Scientist: The site on our target, a winged helix-turn-helix domain-containing protein from uncultured Acetatifactor sp., mixes greasy side chains with acids and amides. How does a nanobody cover the former while satisfying the latter?

The target is: MSCWCVLKRNECSQNVYRMDNVAIHEKEHMVLLDGNPVELKPMEYSLLLMLVRHPNMVFSREQLLQEVWGDRYFGETRTVDNHIAILRKKLNWSEKIVTVHRVGYKLEVR

The starting nanobody, numbered sequentially rather than by an antibody scheme, is: QVQLVESGGGLVQAEGSLRLSCLVSGDISGPVSMGWYRQAPGKQREFVARIGLFGKIDYADSVRGRFTISKDNSKKTLYLQMGSLQPEDTAVYYCRLLYRGDYWGQGTQVTVSS

In silico complex, binder last:
Amino acid sequence: MSCWCVLKRNECSQNVYRMDNVAIHEKEHMVLLDGNPVELKPMEYSLLLMLVRHPNMVFSREQLLQEVWGDRYFGETRTVDNHIAILRKKLNWSEKIVTVHRVGYKLEVR
Amino acid sequence: QVQLVESGGGLVQAEGSLRLSCLVSGDISGPVSMGWYRQAPGKQREFVARIGLFGKIDYADSVRGRFTISKDNSKKTLYLQMGSLQPEDTAVYYCRLLYRGDYWGQGTQVTVSS
Repeated sequence: MSCWCVLKRNECSQNVYRMDNVAIHEKEHMVLLDGNPVELKPMEYSLLLMLVRHPNMVFSREQLLQEVWGDRYFGETRTVDNHIAILRKKLNWSEKIVTVHRVGYKLEVR
Repeated sequence: QVQLVESGGGLVQAEGSLRLSCLVSGDISGPVSMGWYRQAPGKQREFVARIGLFGKIDYADSVRGRFTISKDNSKKTLYLQMGSLQPEDTAVYYCRLLYRGDYWGQGTQVTVSS
């Protein structure tokens, strides 16, 4: 799959991210799986958006906590693992969201 | 492994200025997030300033406009320029780096006398 952002101009006027069977309409805060709406909680959506904006980038759990939950959140890194598991299930992306052993997570695209 | 060494703390009078430095050593071959936190006696450690993974800078509301975070990649050094210092800024200041792990420096004491 080519990176959604690679096909966009600098403008990205629609802010639509498409990867395999998932489309993310950023303006509408809407996620579609095979054309059907998927309900994501705010932090699930924010985590998804972080991953799709940076395909193939490996994020540590601590980096994801800071970037998604913020600088003032000192909760457990297990929160990230739980949200990743939810995204894998809701999007059928068990093979797209890759655990990089002892490092963190990435969204893998070819 | 990554190591962080802070310097530049000390005693300063109110309305004064200090510049903290954080020297980064170790092997880093990817993007990092760096920031400053502080902890006053008997209080929780609190966020001060950050340069995120993609270069976005953020400050705690209590320091915005008075403190400036910056970095010099050639010197592998993160800075915190602190101006208009007040007694409530008294704390141990910690450098933090997020890479393939969560790294903290030993802290440097900043004391602002009235």

Colleague: All structures and outcomes here are computed, not measured. Initially, the binder's Leu53 and Phe54 lie against target Phe59, its CDR3 meets target Glu62, Gln63, Gln66 and Val103, and its framework residues Tyr37 and Phe47 reach target Asp71.

Scientist: What does p.Arg50Ser, in the binder's CDR2, do?

Colleague: It ranks better and becomes the running best. Arginine lay against target Gln66 and formed a salt bridge with target Asp71. Serine hydrogen-bonds to that aspartate instead, while binder Asp58 gains a salt bridge to target Arg72, which may offset the loss.

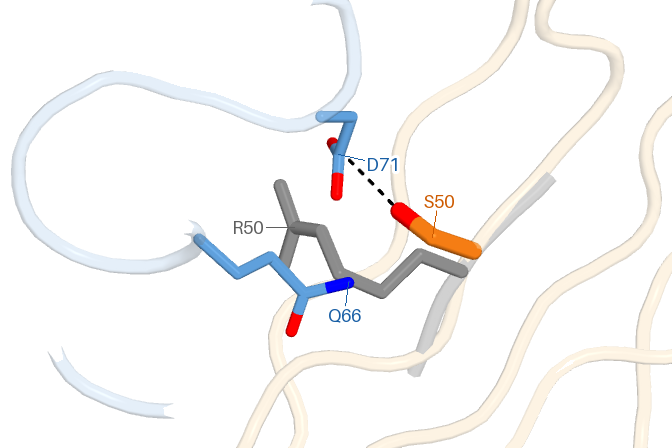
The p.Arg50Ser change beside target Gln66 and Asp71, with the old side chain gray, the new one orange and target residues blue. Here and below, any dashes link polar atoms that lie close in one sampled model; some don't hold up in repeat predictions, and the text doesn't count them.

Scientist: And p.Ser33Phe, p.Gly52Asp and p.Gly101Asp, one in each CDR?

Colleague: That variant ranks far worse, with no reliable placement on the target. Binder Ser33 had hydrogen-bonded to target Gln66, which a phenyl ring cannot do, and the glycines grazed target Glu67 and Glu62, where new acids might be repelled.

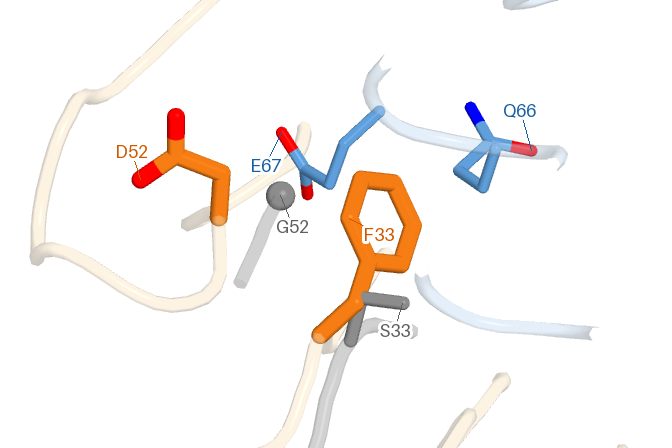
The p.Ser33Phe and p.Gly52Asp changes with target Gln66 and Glu67.

Scientist: What about p.Phe54Val in CDR2?

Colleague: Predicted binding is far weaker. The ring nestled against target Met50, His54, Met57 and Phe59, whereas valine only brushes the histidine. It is hydrophobic too, but apparently too short to cover this patch.

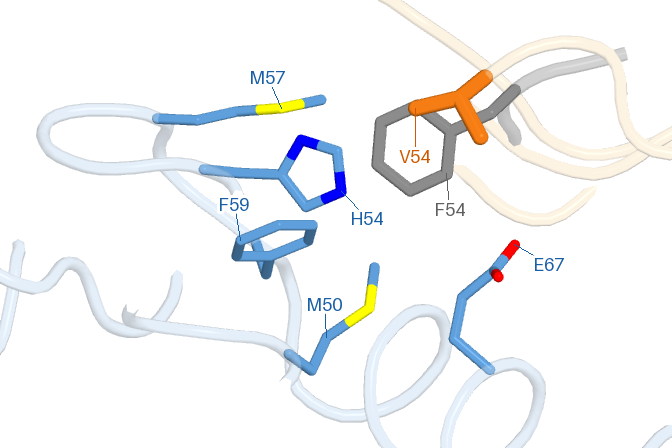
The p.Phe54Val change with target Met50, His54, Met57 and Phe59.

Scientist: How do p.Val32Ala, p.Ser50Asn and p.Arg96Lys fare, across the three CDRs?

Colleague: Together they rank worse. Binder Asn50 keeps the hydrogen bond to target Asp71, and positions 32 and 96 had only marginal contacts. However, CDR3 loses backbone hydrogen bonds to target Ser60 and Gln63, and binder Tyr37 leaves target Phe74, so the harm may be indirect.

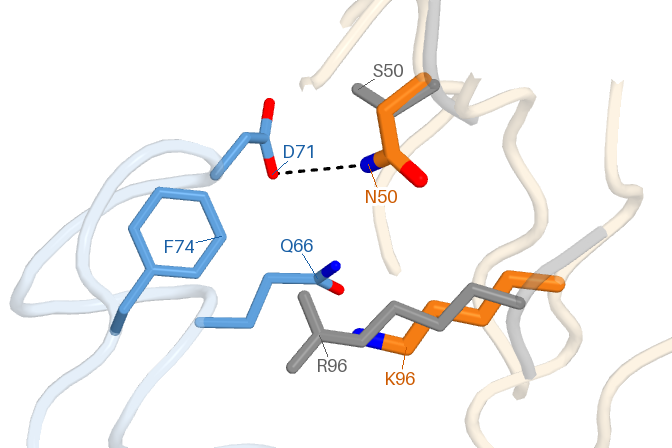
The p.Ser50Asn and p.Arg96Lys changes with target Gln66, Asp71 and Phe74.

Scientist: What happens with p.Tyr99Gly in CDR3?

Colleague: The ranking hardly moves, so it is not kept. This position's backbone hydrogen bond switches from target Ser60 to Gln63, while binder Leu98 trades its own bond to that glutamine for packing. The tyrosine interacted through its backbone, which may explain why its ring is dispensable.

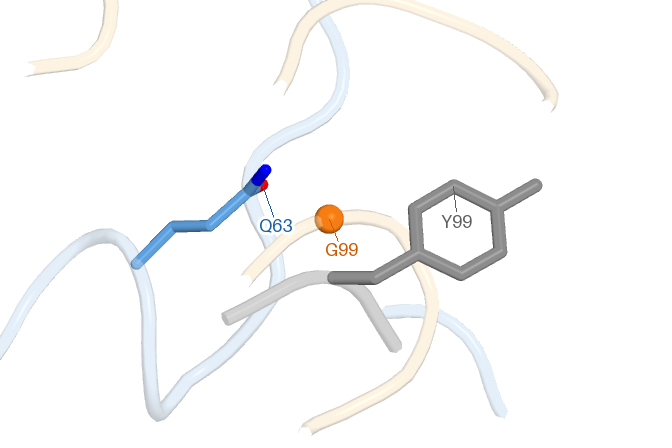
The p.Tyr99Gly change beside target Gln63.

Scientist: Take p.Ser50Pro and p.Phe54Tyr in CDR2, with p.Gly101Asp in CDR3.

Colleague: Predicted binding is weaker, and the binder shifts. Its Pro50 touches target Asp71 without serine's hydrogen bond, and its Asp101 has no stable partner. The tyrosine hydrogen-bonds to target His54 and reaches Leu7 and Arg9, but abandons Met57 and Phe59. Its hydroxyl may favor another seating, though the changes are not separated.

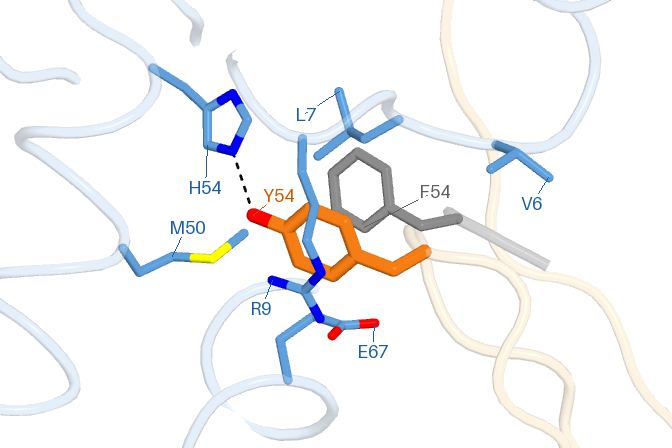
The p.Phe54Tyr change with target Leu7, Arg9, Met50 and His54, the old binder overlaid on the new pose.

Scientist: What of p.Pro31Gly in CDR1, with p.Leu53Met and p.Lys56Arg in CDR2?

Colleague: They rank far worse. Methionine retains leucine's contacts, and binder position 56 stays off the target. Glycine loses proline's packing on target Met57, and binder Leu98 loses its backbone bond to target Gln63. A looser CDR1 could contribute, but the contacts do not fully explain so large a drop.

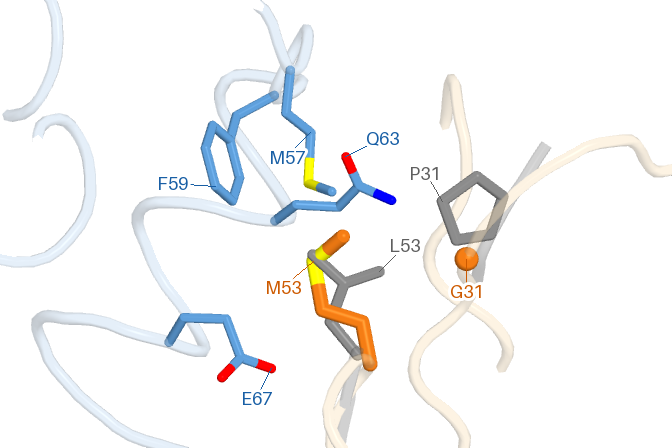
The p.Leu53Met and p.Pro31Gly changes with target Met57, Phe59, Gln63 and Glu67.

Scientist: And p.Phe54Arg in CDR2, plus p.Leu98Tyr and p.Gly101Met in CDR3?

Colleague: This ranks far worse, and no dependable complex emerges. Arginine brings charge to the largely nonpolar patch that phenylalanine covered. The other changes add bulk where leucine met target Glu62 and Gln66 and glycine skimmed Glu62. Any of them could be responsible.

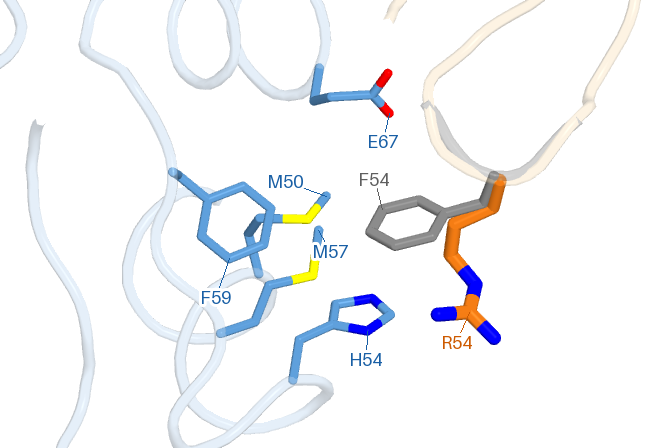
The p.Phe54Arg change, overlaid on the earlier pose, with target Met50, His54, Met57 and Phe59.

Scientist: How about p.Ser50Asp and p.Tyr59Asn in CDR2, with p.Asp102Glu in CDR3?

Colleague: Predicted binding is about the same, and the running best stands. Binder Asp50 exchanges the bond to target Asp71 for one to Gln66 and a salt bridge with Arg72. Binder Glu102 reaches target Phe74, while the asparagine loses a faint touch on target Arg72. Binder Ser33 and Tyr37 lose hydrogen bonds, so gains and losses may cancel.

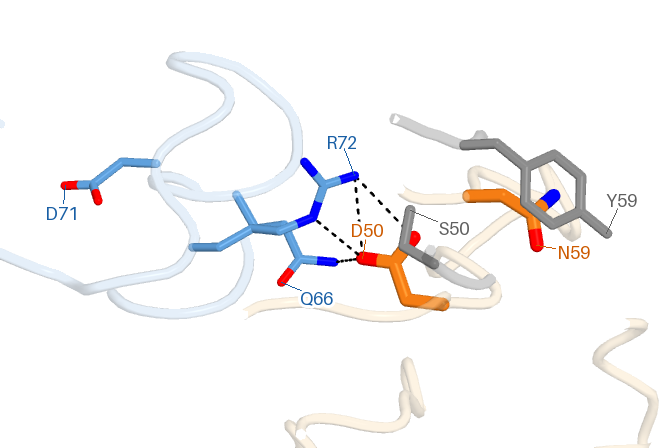
The p.Ser50Asp and p.Tyr59Asn changes with target Gln66, Asp71 and Arg72.

Scientist: Suppose CDR2 takes p.Ser50Ala, p.Gly52Leu and p.Leu53Trp.

Colleague: It ranks far worse and cannot be placed with confidence. Alanine lacks the hydroxyl that bonded to target Asp71. The other two enlarge residues that sat by target Glu67, so crowding is plausible.

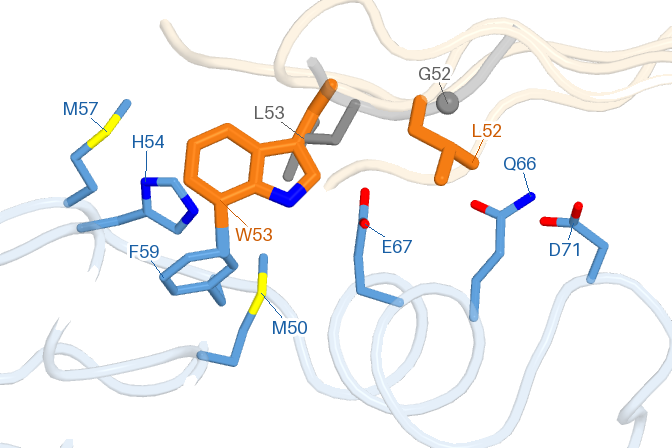
The p.Leu53Trp and p.Gly52Leu changes with target Met57, Phe59, Glu67 and Asp71.

Scientist: And p.Leu53Phe alone?

Colleague: Predicted binding is much weaker. The ring keeps leucine's contacts with target Phe59, Gln63 and Glu67 and adds Met57, while binder Asp58 loses its salt bridge to target Arg72. That scarcely accounts for the size of the effect; perhaps a flat ring fits less well than branched leucine.

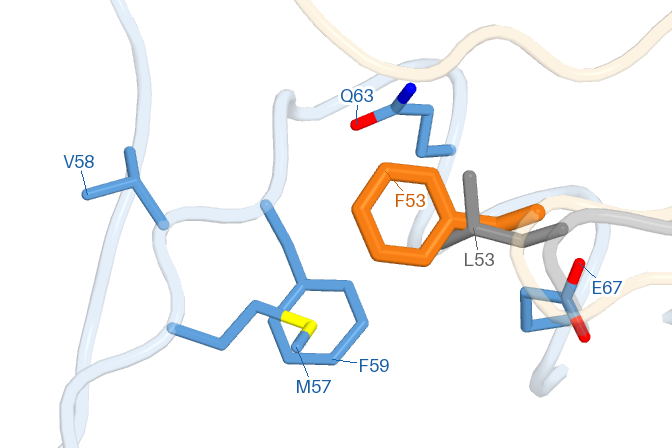
The p.Leu53Phe change with target Met57, Phe59, Gln63 and Glu67.

Scientist: What comes of p.Gly52His in CDR2, with p.Leu98Asn and p.Arg100Met in CDR3?

Colleague: They rank about level and are not carried forward. Histidine hydrogen-bonds to target Glu67 and Asp71, where glycine hardly reached. Asparagine hydrogen-bonds to target Gln66 and the Glu62 backbone, where leucine packed, and methionine rests on target Val103 as arginine did. Binder Tyr99 loses its bond to target Ser60. The new hydrogen bonds may only repay that loss and the cost of displacing water.

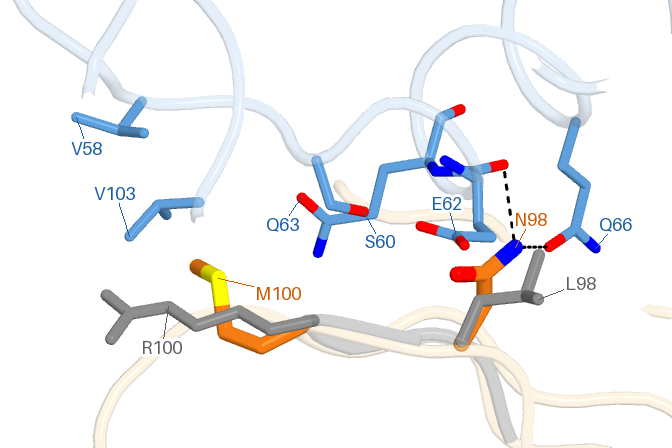
The p.Leu98Asn and p.Arg100Met changes with target Glu62, Gln63, Gln66 and Val103.

Scientist: What does p.Asp102Ser do in CDR3?

Colleague: Predicted binding is essentially unchanged, so aspartate stays. Either residue only skims target Glu62, probably too lightly for the charge to matter.

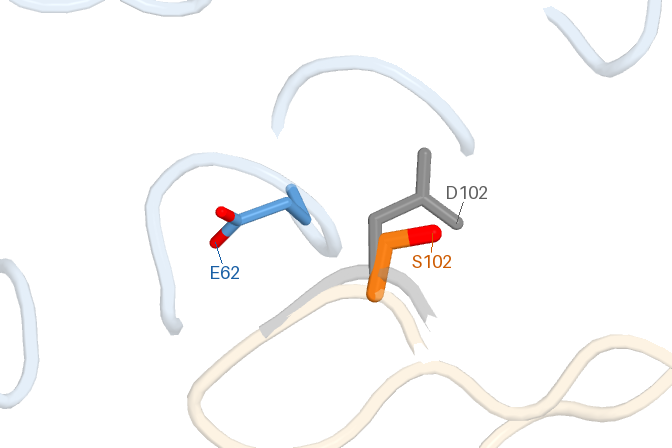
The p.Asp102Ser change beside target Glu62.

Scientist: How do p.Ser50Arg in CDR2 and p.Tyr99Gly and p.Arg100Leu in CDR3 fare?

Colleague: Predicted binding is stronger, making this the running best. In a shifted pose, the restored binder Arg50 forms salt bridges with target Glu67 and Asp71, replacing serine's hydrogen bond. The backbone at binder position 99 bonds to target Gln63 instead of Ser60, and leucine covers target Ser60 as well as Val103. Binder Tyr37 leaves target Phe74 and moves its bond from the backbone of target Asp71 to the side chain. Charge pairing and nonpolar packing may both help.

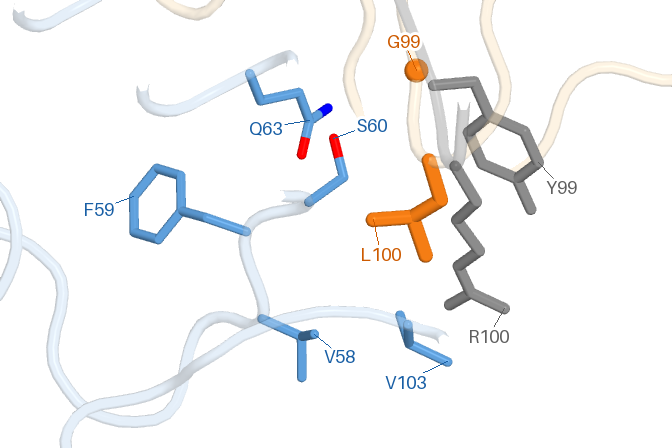
The p.Arg100Leu and p.Tyr99Gly changes with target Ser60, Gln63 and Val103.

Scientist: And p.Ser29Pro in CDR1?

Colleague: It ranks much the same and is not adopted. Neither residue holds a contact with the target, and the loop seems to tolerate proline's rigidity.

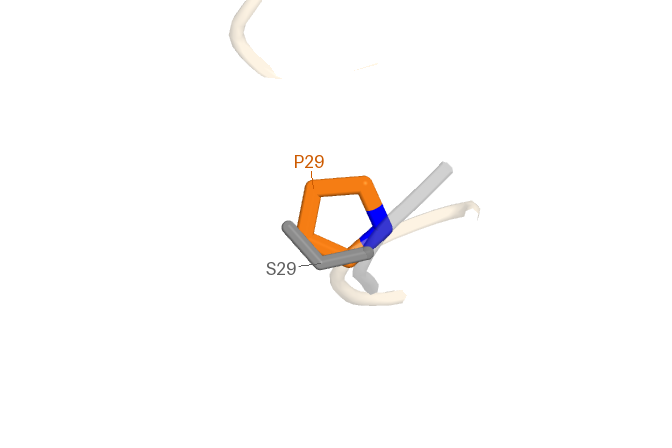
The p.Ser29Pro change, with no target residue near enough to draw.

Scientist: What about p.Arg50Gly in CDR2, with p.Arg96Trp and p.Leu100Phe in CDR3?

Colleague: That ranks far worse, and the binder moves. Glycine forfeits the salt bridges to target Glu67 and Asp71. Tryptophan leans on target Gln66, previously just grazed, and phenylalanine keeps target Val103 while trading Ser60 for Val58. Binder Tyr37 also loses its bond to target Asp71, and binder Phe54 leaves target Met50. The added rings apparently cannot compensate.

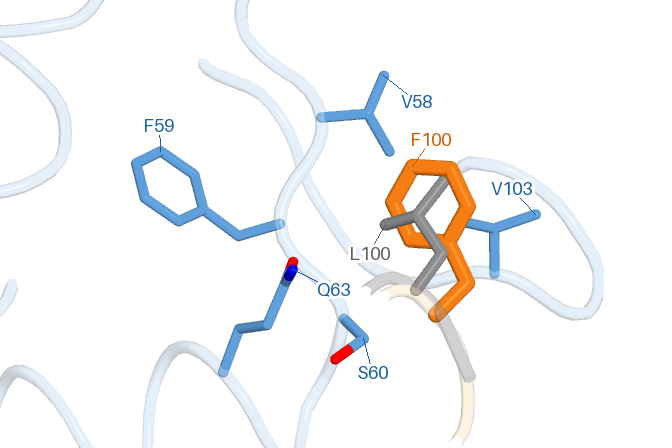
The p.Leu100Phe change with target Val58, Ser60 and Val103.

Scientist: Which design is best overall?

Colleague: The one that restored Arg50, leaving p.Tyr99Gly and p.Arg100Leu as its only differences from the start. It ranks far better than the starting design, with moderate confidence in the predicted interface. Glycine alone was neutral in the Ser50 background, which hints at a role for leucine, but no variant isolates it.

Its sequence is: QVQLVESGGGLVQAEGSLRLSCLVSGDISGPVSMGWYRQAPGKQREFVARIGLFGKIDYADSVRGRFTISKDNSKKTLYLQMGSLQPEDTAVYYCRLLGLGDYWGQGTQVTVSS

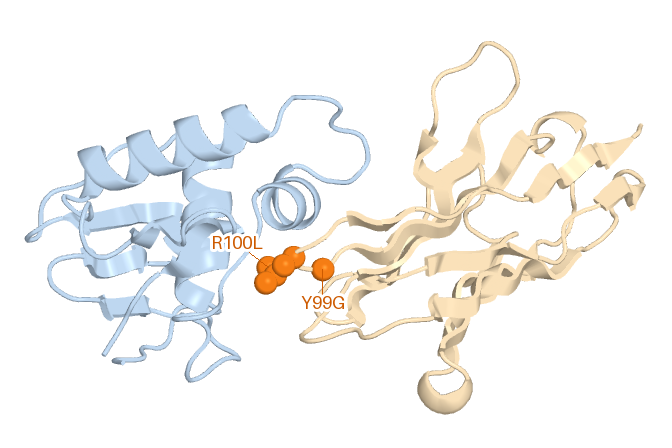
The final complex, with the target pale blue, the binder pale orange and the p.Tyr99Gly and p.Arg100Leu changes as orange spheres.

Scientist: So what does this target want from a binder?

Colleague: The predictions favor a closely fitted hydrophobic CDR2: phenylalanine at 54 against target Met50, His54, Met57 and Phe59, with leucine at 53 beside it. In CDR3 they favor Gly99, bonding through its backbone to target Gln63, together with leucine at 100 over target Ser60 and Val103, while binder Leu98 lies along the helix bearing target Glu62 and Gln66.

Binder Ser33 and Tyr37 supply hydroxyls to the polar area around target Gln66 and Asp71. Position 50 depends on context: serine ranks better with the original CDR3, yet arginine pairs with the target's acids in the best design. The predictions argue against valine at 54 or phenylalanine at 53 and, less certainly because the changes came in groups, against charge at 54, acids at 52 and 101, or losing the polar side chain at 50.